User: The target is a DUF1330 domain-containing protein from Pseudomonadota: MAGPKEINDELIAGLPDTGPVVMVNLLRLRDRAAYKRYSELTMPLIKARGGTVLWAGNGEAVAFGDAEADRWDYVVLVRYPSRAAFLDMMRSPEYAAANVHREQAVAKHVILSSTETYSKMTQAR

The starting design is an 85-residue minibinder: SFFFEGNENGKFTAAEVAEKIVELNRMKKEGKITQKEFDELADRLIKGLPPEQYDNLHFALQAYSVNSDDPDLIKSLEKLIKKLR

Co-folded model of the target and the binder:
Amino acid sequence: MAGPKEINDELIAGLPDTGPVVMVNLLRLRDRAAYKRYSELTMPLIKARGGTVLWAGNGEAVAFGDAEADRWDYVVLVRYPSRAAFLDMMRSPEYAAANVHREQAVAKHVILSSTETYSKMTQAR
Amino acid sequence: SFFFEGNENGKFTAAEVAEKIVELNRMKKEGKITQKEFDELADRLIKGLPPEQYDNLHFALQAYSVNSDDPDLIKSLEKLIKKLR
């Protein structure tokens, strides 16, 4: 099994280098124990590529939107120094091994690549 | 002391427990508490957290470890993360 089938590698690789990116992870979880294994395996990979976990939290309820279609169980914001750093992780054999657990863990997983225009999270301190 | 003003079990969130553990490690590094005292106080904080919150604590400790360049803190957090598996 190669890396995740959901990766839009060519799309992300084709964007101009604009420096740091924040990857917005949105997850619907099916198996939290599998997610723990995935997280344990991927946290070192994030760190090795200069990644910083900016925020993580449980999705408790859809306060505005469609209560089921817009539901997410867990949210993680991770800053990488570049999109290339993120793609290097996603292409790695270590990530491919971790991805087995991700596929067991998630019913749906979206990663939105974003560039910061303002943040108290990254500028506080 | 602020660490034990909330000795009411279950009063701290997992995020607050993680923050207190990081502060305990800073105190240990500064010589204000020993390694044994760190272990005992951290265990007390974890035990005060409802067991259904242990996954949240596990993720919080992982995030602090990823974000840190301090090898002492990383070692302390990894030990606790293993206990929460």

How does it sit on the target?

Model: Every structure and outcome here is computed, not measured. The binder's fourth helix forms most of the interface. Its F59 rests against target Y35, K36, S39 and Y74, while its Q62, A63 and V66 cover target M43, K47 and V53. Hydrogen bonds and salt bridges flank this largely nonpolar middle.

User: With that as the baseline, what does the swap F59L do?

Model: It comes out behind in the prediction. Leucine probably cannot match the ring's broad contact with target Y35 and Y74, though the variant's placement is uncertain.

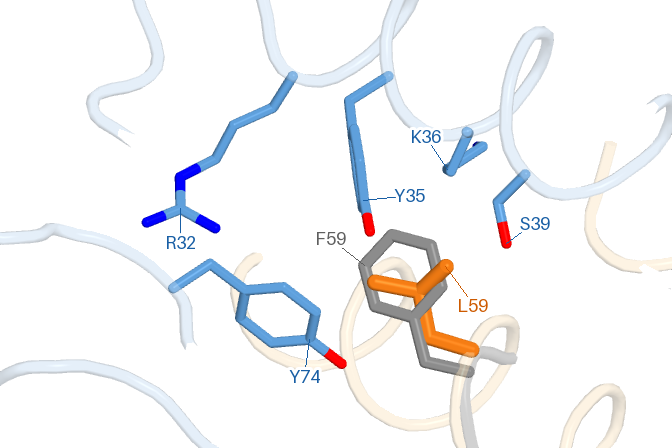
Binder swap F59L beside target R32, Y35, K36, S39 and Y74, with the old side chain gray, the new orange and the target blue. Dashes in these pictures mark polar contacts in a single prediction; a bond that most other predictions lack is treated as absent in the text.

User: And D55Q together with F59L?

Model: That falls far behind, with no reliable binding arrangement. Binder D55 forms a salt bridge with target K36, which neutral glutamine cannot do, plausibly adding to the cost of F59L.

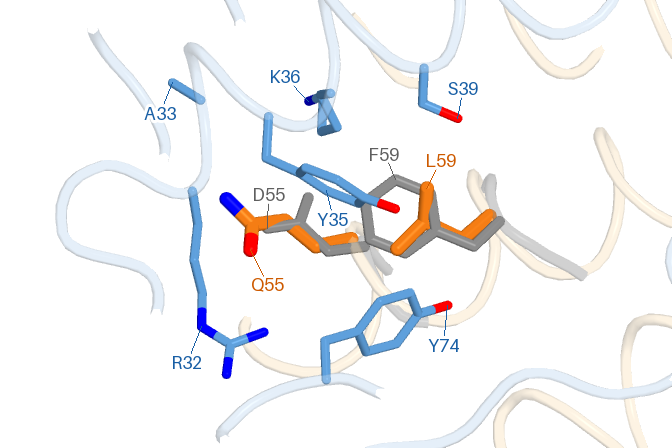
F59L and D55Q near target R32, A33, Y35, K36, S39 and Y74.

User: What about Q62R, N67W and L84D?

Model: The prediction puts it far behind and cannot settle its position. In the baseline, Q62 touches target M43, while N67 and L84 hydrogen-bond to target V53 and K36, respectively. New bulk or charge could disturb any of these.

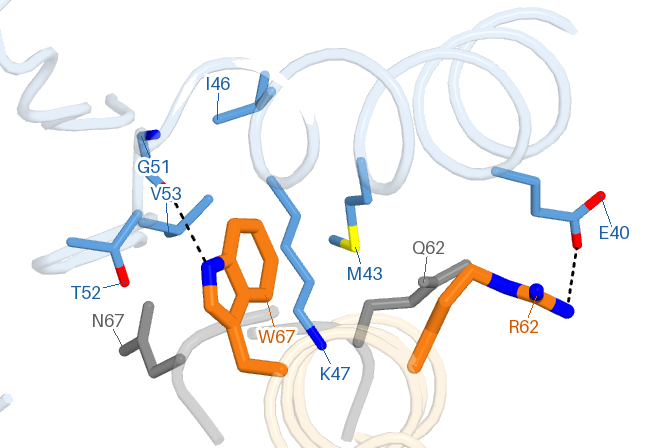
N67W and Q62R with target E40, M43, K47, T52 and V53.

User: How does H58F fare?

Model: It comes out far ahead and becomes the baseline. Binder F58 gives up histidine's hydrogen bond to target E40 but still lies against K36 and E40, whose carbon stretches may prefer a nonpolar ring. Binder D55 gains a salt bridge to target R32 and binder N67 settles against target V53, although binder F59 loses touch with target S39.

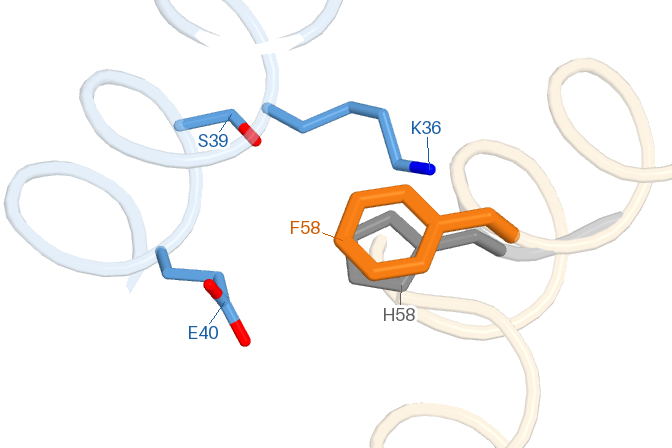
H58F beside target K36, S39 and E40.

User: What happens with E19D, N56L and Q62R?

Model: This variant trails far behind, its placement unresolved. Binder E19 has no lasting target contact, so the others are likelier causes. Leucine cannot keep N56's hydrogen bond to target N58, and arginine may fit poorly where Q62 meets target S39 and M43.

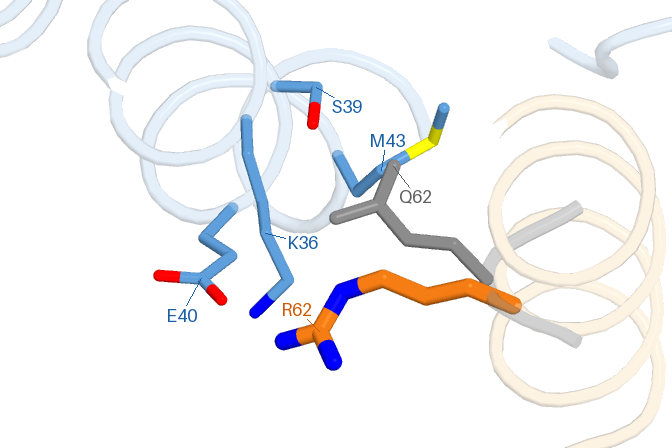
Q62R near target K36, S39, E40 and M43.

User: And N56L and Q62R with F59D?

Model: Also far behind, without a trustworthy structure. Besides changing those polar contacts, it puts a charge where the binder's ring meets target Y35 and Y74, and burying that charge is probably costly.

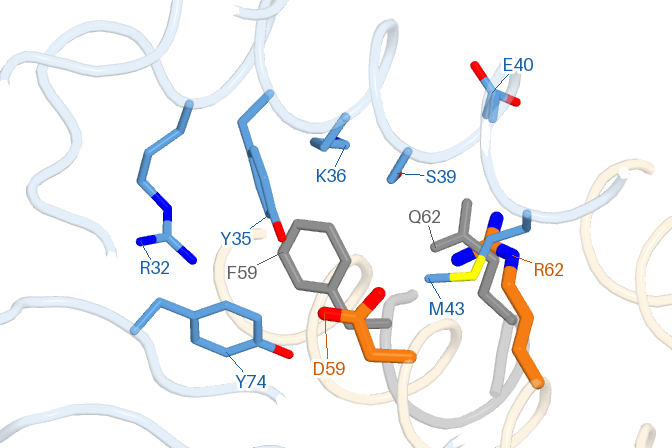
F59D and Q62R laid onto the earlier design's pose, with target Y35, K36, S39, M43 and Y74.

User: What does N67V do alone?

Model: It drops the design far behind. Binder N67 touches target T52 and V53 and hydrogen-bonds to the V53 backbone. Valine's side chain cannot make that bond, a likely reason, though its own contacts are uncertain.

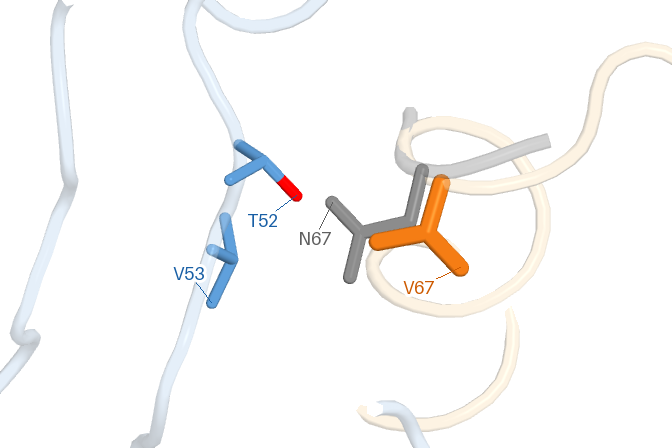
N67V beside target T52 and V53.

User: How about F3L, S65Y and I74E?

Model: Together they come out ahead, and all carry into the new baseline. Binder Y65 keeps serine's backbone hydrogen bond to target K47 and now leans on that lysine. In the fifth helix, E74 forms a salt bridge with target K47, which isoleucine only grazes. Binder position 3 makes no lasting contact either way. Enclosing the lysine probably helps, but no swap is isolated.

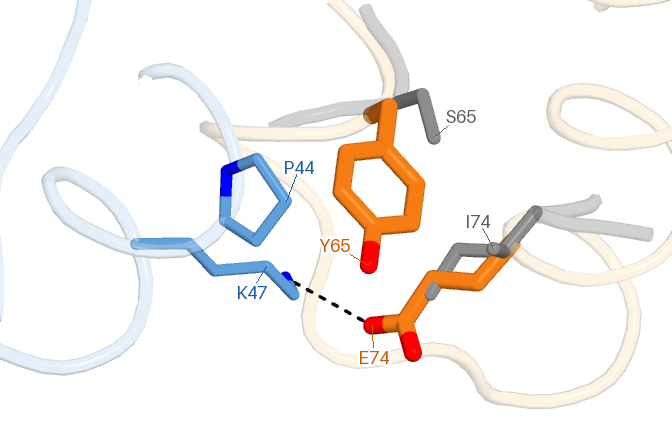
S65Y and I74E with target P44 and K47.

User: What about N67Y and S68Y?

Model: The pair lands far behind. Binder Y68 retains the loop's backbone bond to target K47, but binder Y67 merely brushes target T52 and loses the bond to V53. Binder V66 loses contacts too. This again suggests that asparagine suits the target's strand.

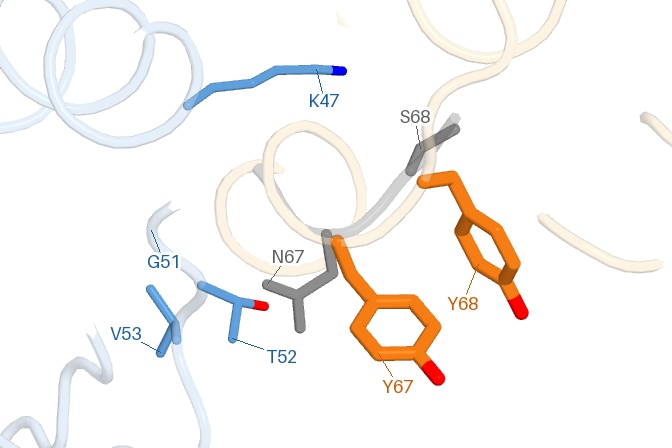
N67Y and S68Y near target K47, G51, T52 and V53.

User: And N56H with S68Q?

Model: Far behind in the prediction. The new residues keep the hydrogen bonds to target N58 and K47. Binder V66 loses its backbone bond to target K47, while binder Y65 gains contact with target M43 and P44. These shifts don't explain so large a drop.

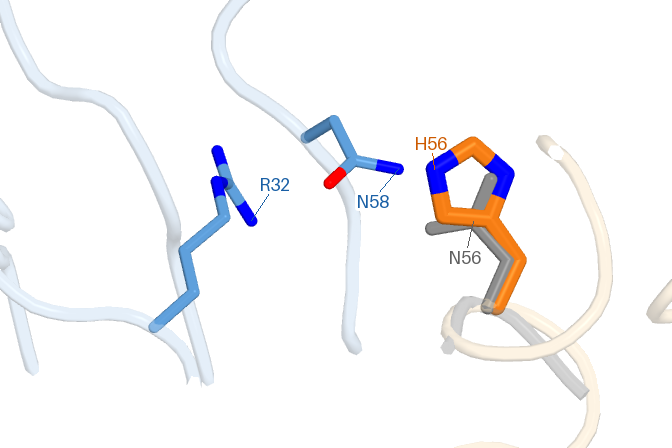
N56H beside target R32 and N58.

User: What comes of F58P and F59Y?

Model: They leave the design far behind. Binder Y59 keeps phenylalanine's neighbours, but P58 no longer reaches target E40, and binder D55 loses its salt bridges to target R32 and K36. Proline lacks a backbone NH and may distort the helix, though tyrosine could share the blame.

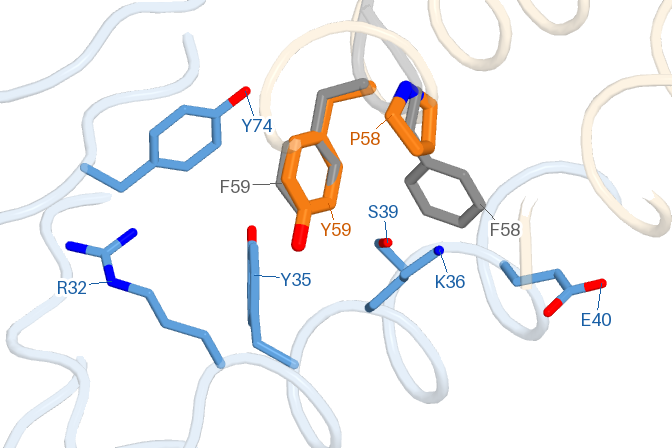
F59Y and F58P with target R32, Y35, K36, S39, E40 and Y74.

User: How do F58W and V66D fare?

Model: They come out far behind, with no dependable placement. Binder V66 nestles among target M43, K47 and V53, where aspartate would probably pay to shed its water. Tryptophan might also crowd target K36 and E40.

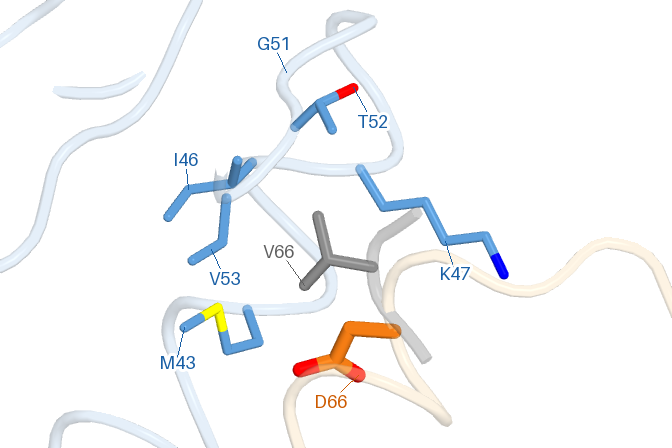
V66D among target M43, I46, K47, G51, T52 and V53.

User: What about F59Y, Q62M and V66N?

Model: This one slips behind. Binder N66 adds hydrogen bonds to the target backbone at K47 and G51, and Y59 keeps the ring's contacts. However, binder M62 loses glutamine's bond to target S39, and binder D55 loses its bridge to target R32. The added bonds apparently do not compensate.

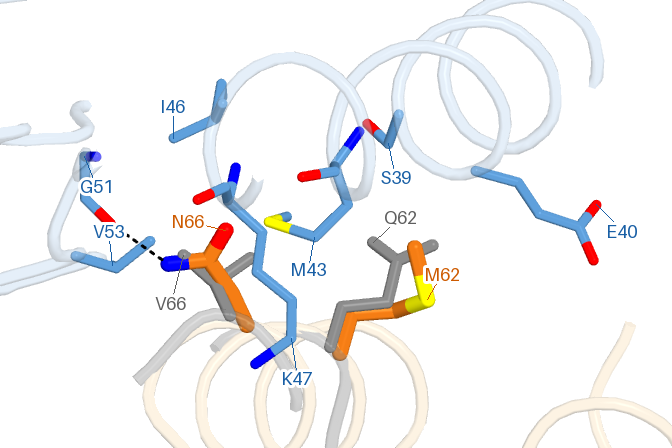
V66N and Q62M near target S39, E40, M43, K47, G51 and V53.

User: And N56G with N67F?

Model: The prediction places it behind. Binder F67 spreads across target M43, I46, K47, T52 and V53 but lacks asparagine's backbone partner, while binder G56 lets go of target N58. Broader contact seems not to replace those hydrogen bonds, and glycine may loosen the helix.

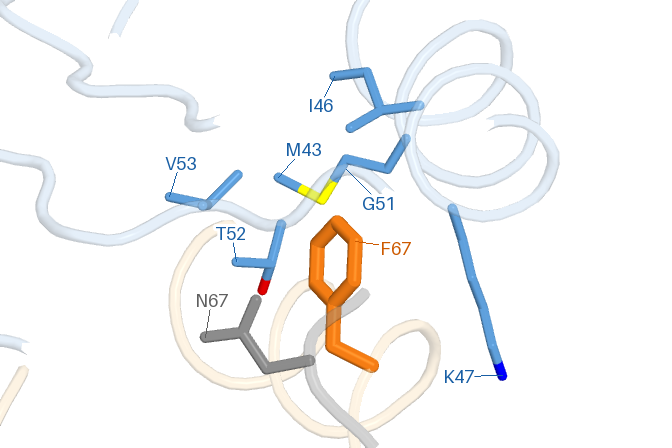
N67F among target M43, I46, K47, G51, T52 and V53.

User: What do N56T and V66T do?

Model: They come out behind. Binder T56 still bonds to target N58. T66 keeps valine's neighbours and adds target I46, but loses the backbone bond to target K47. Its hydroxyl may suit this greasy patch less well than a methyl.

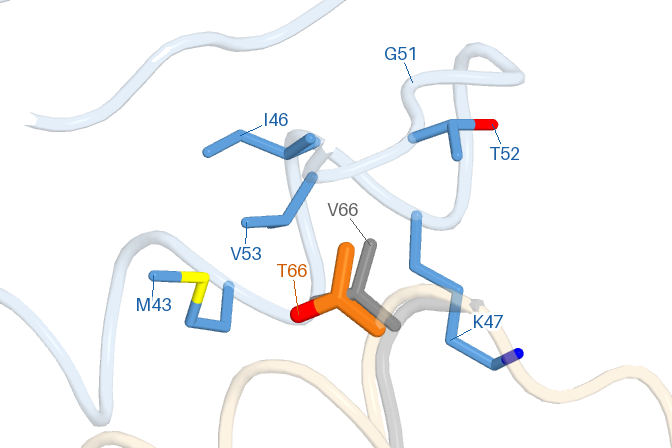
V66T with target M43, I46, K47, G51, T52 and V53.

User: How about L84A?

Model: It falls behind. In the binder's fifth helix, L84 makes a backbone hydrogen bond to target K36, whereas A84 hardly reaches it. Alanine has the same backbone, so leucine's bulk may be what positions this end of the helix.

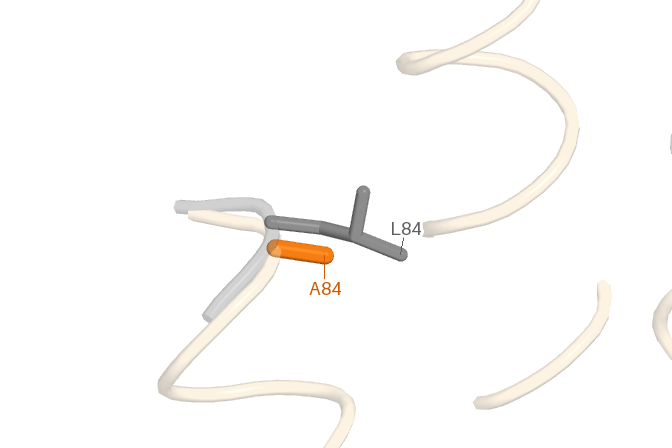
L84A, with no target residue close enough to be drawn.

User: And Y54K with Y65W?

Model: This variant moves ahead and becomes the baseline. Binder W65 keeps tyrosine's contacts with target K47 and extends over target M43 and P44, a nonpolar surface that plausibly suits the larger ring. Binder R85 also no longer sits near the like charge of target R37. Binder position 54 has no lasting contact before or after, though an indirect contribution is possible.

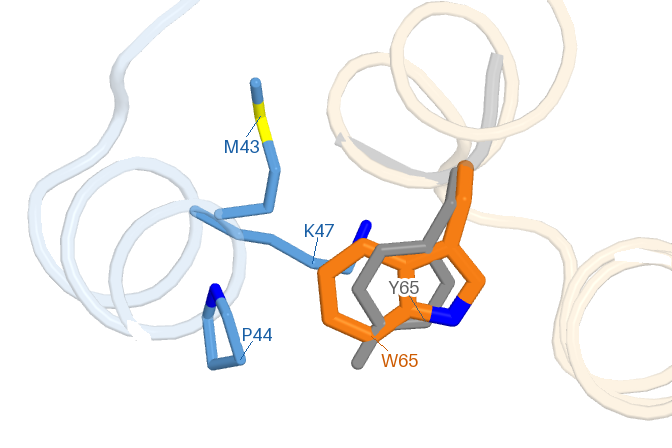
Y65W beside target M43, P44 and K47.

User: Which design is best overall?

Model: That last one, carrying F3L, Y54K, H58F, S65W and I74E. It comes out far ahead of the start, with a confidently predicted interface.

Its sequence is: SFLFEGNENGKFTAAEVAEKIVELNRMKKEGKITQKEFDELADRLIKGLPPEQKDNLFFALQAYWVNSDDPDLEKSLEKLIKKLR

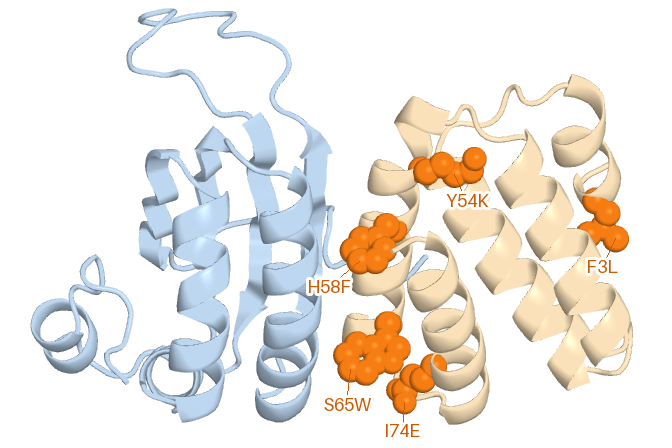
The final complex, with the target pale blue, the binder pale orange and side chains that differ from the start as orange spheres.

User: What does this target want from a binder?

Model: The predictions favor a helix with nonpolar contacts framed by well-placed polar ones. On the binder, that means phenylalanine at 58 against target K36 and E40, the clearest single gain, and phenylalanine at 59 against target Y35 and Y74. Combined swaps also point to a large aromatic at 65 over target M43, P44 and K47, with valine beside it at 66.

Among polar binder residues, they favor N67 for the target's V53 backbone and D55 for target R32 and K36. Less directly, they support binder N56, Q62 and E74 for target N58, S39 and K47, respectively. Leucine is preferred to alanine at binder 84.

They disfavor shrinking the ring at 59 or replacing N67 with a nonpolar or aromatic residue. Variants with proline or glycine in the binding helix, charge at 59 or 62, or polar side chains at 66 also fall behind, though always alongside other swaps.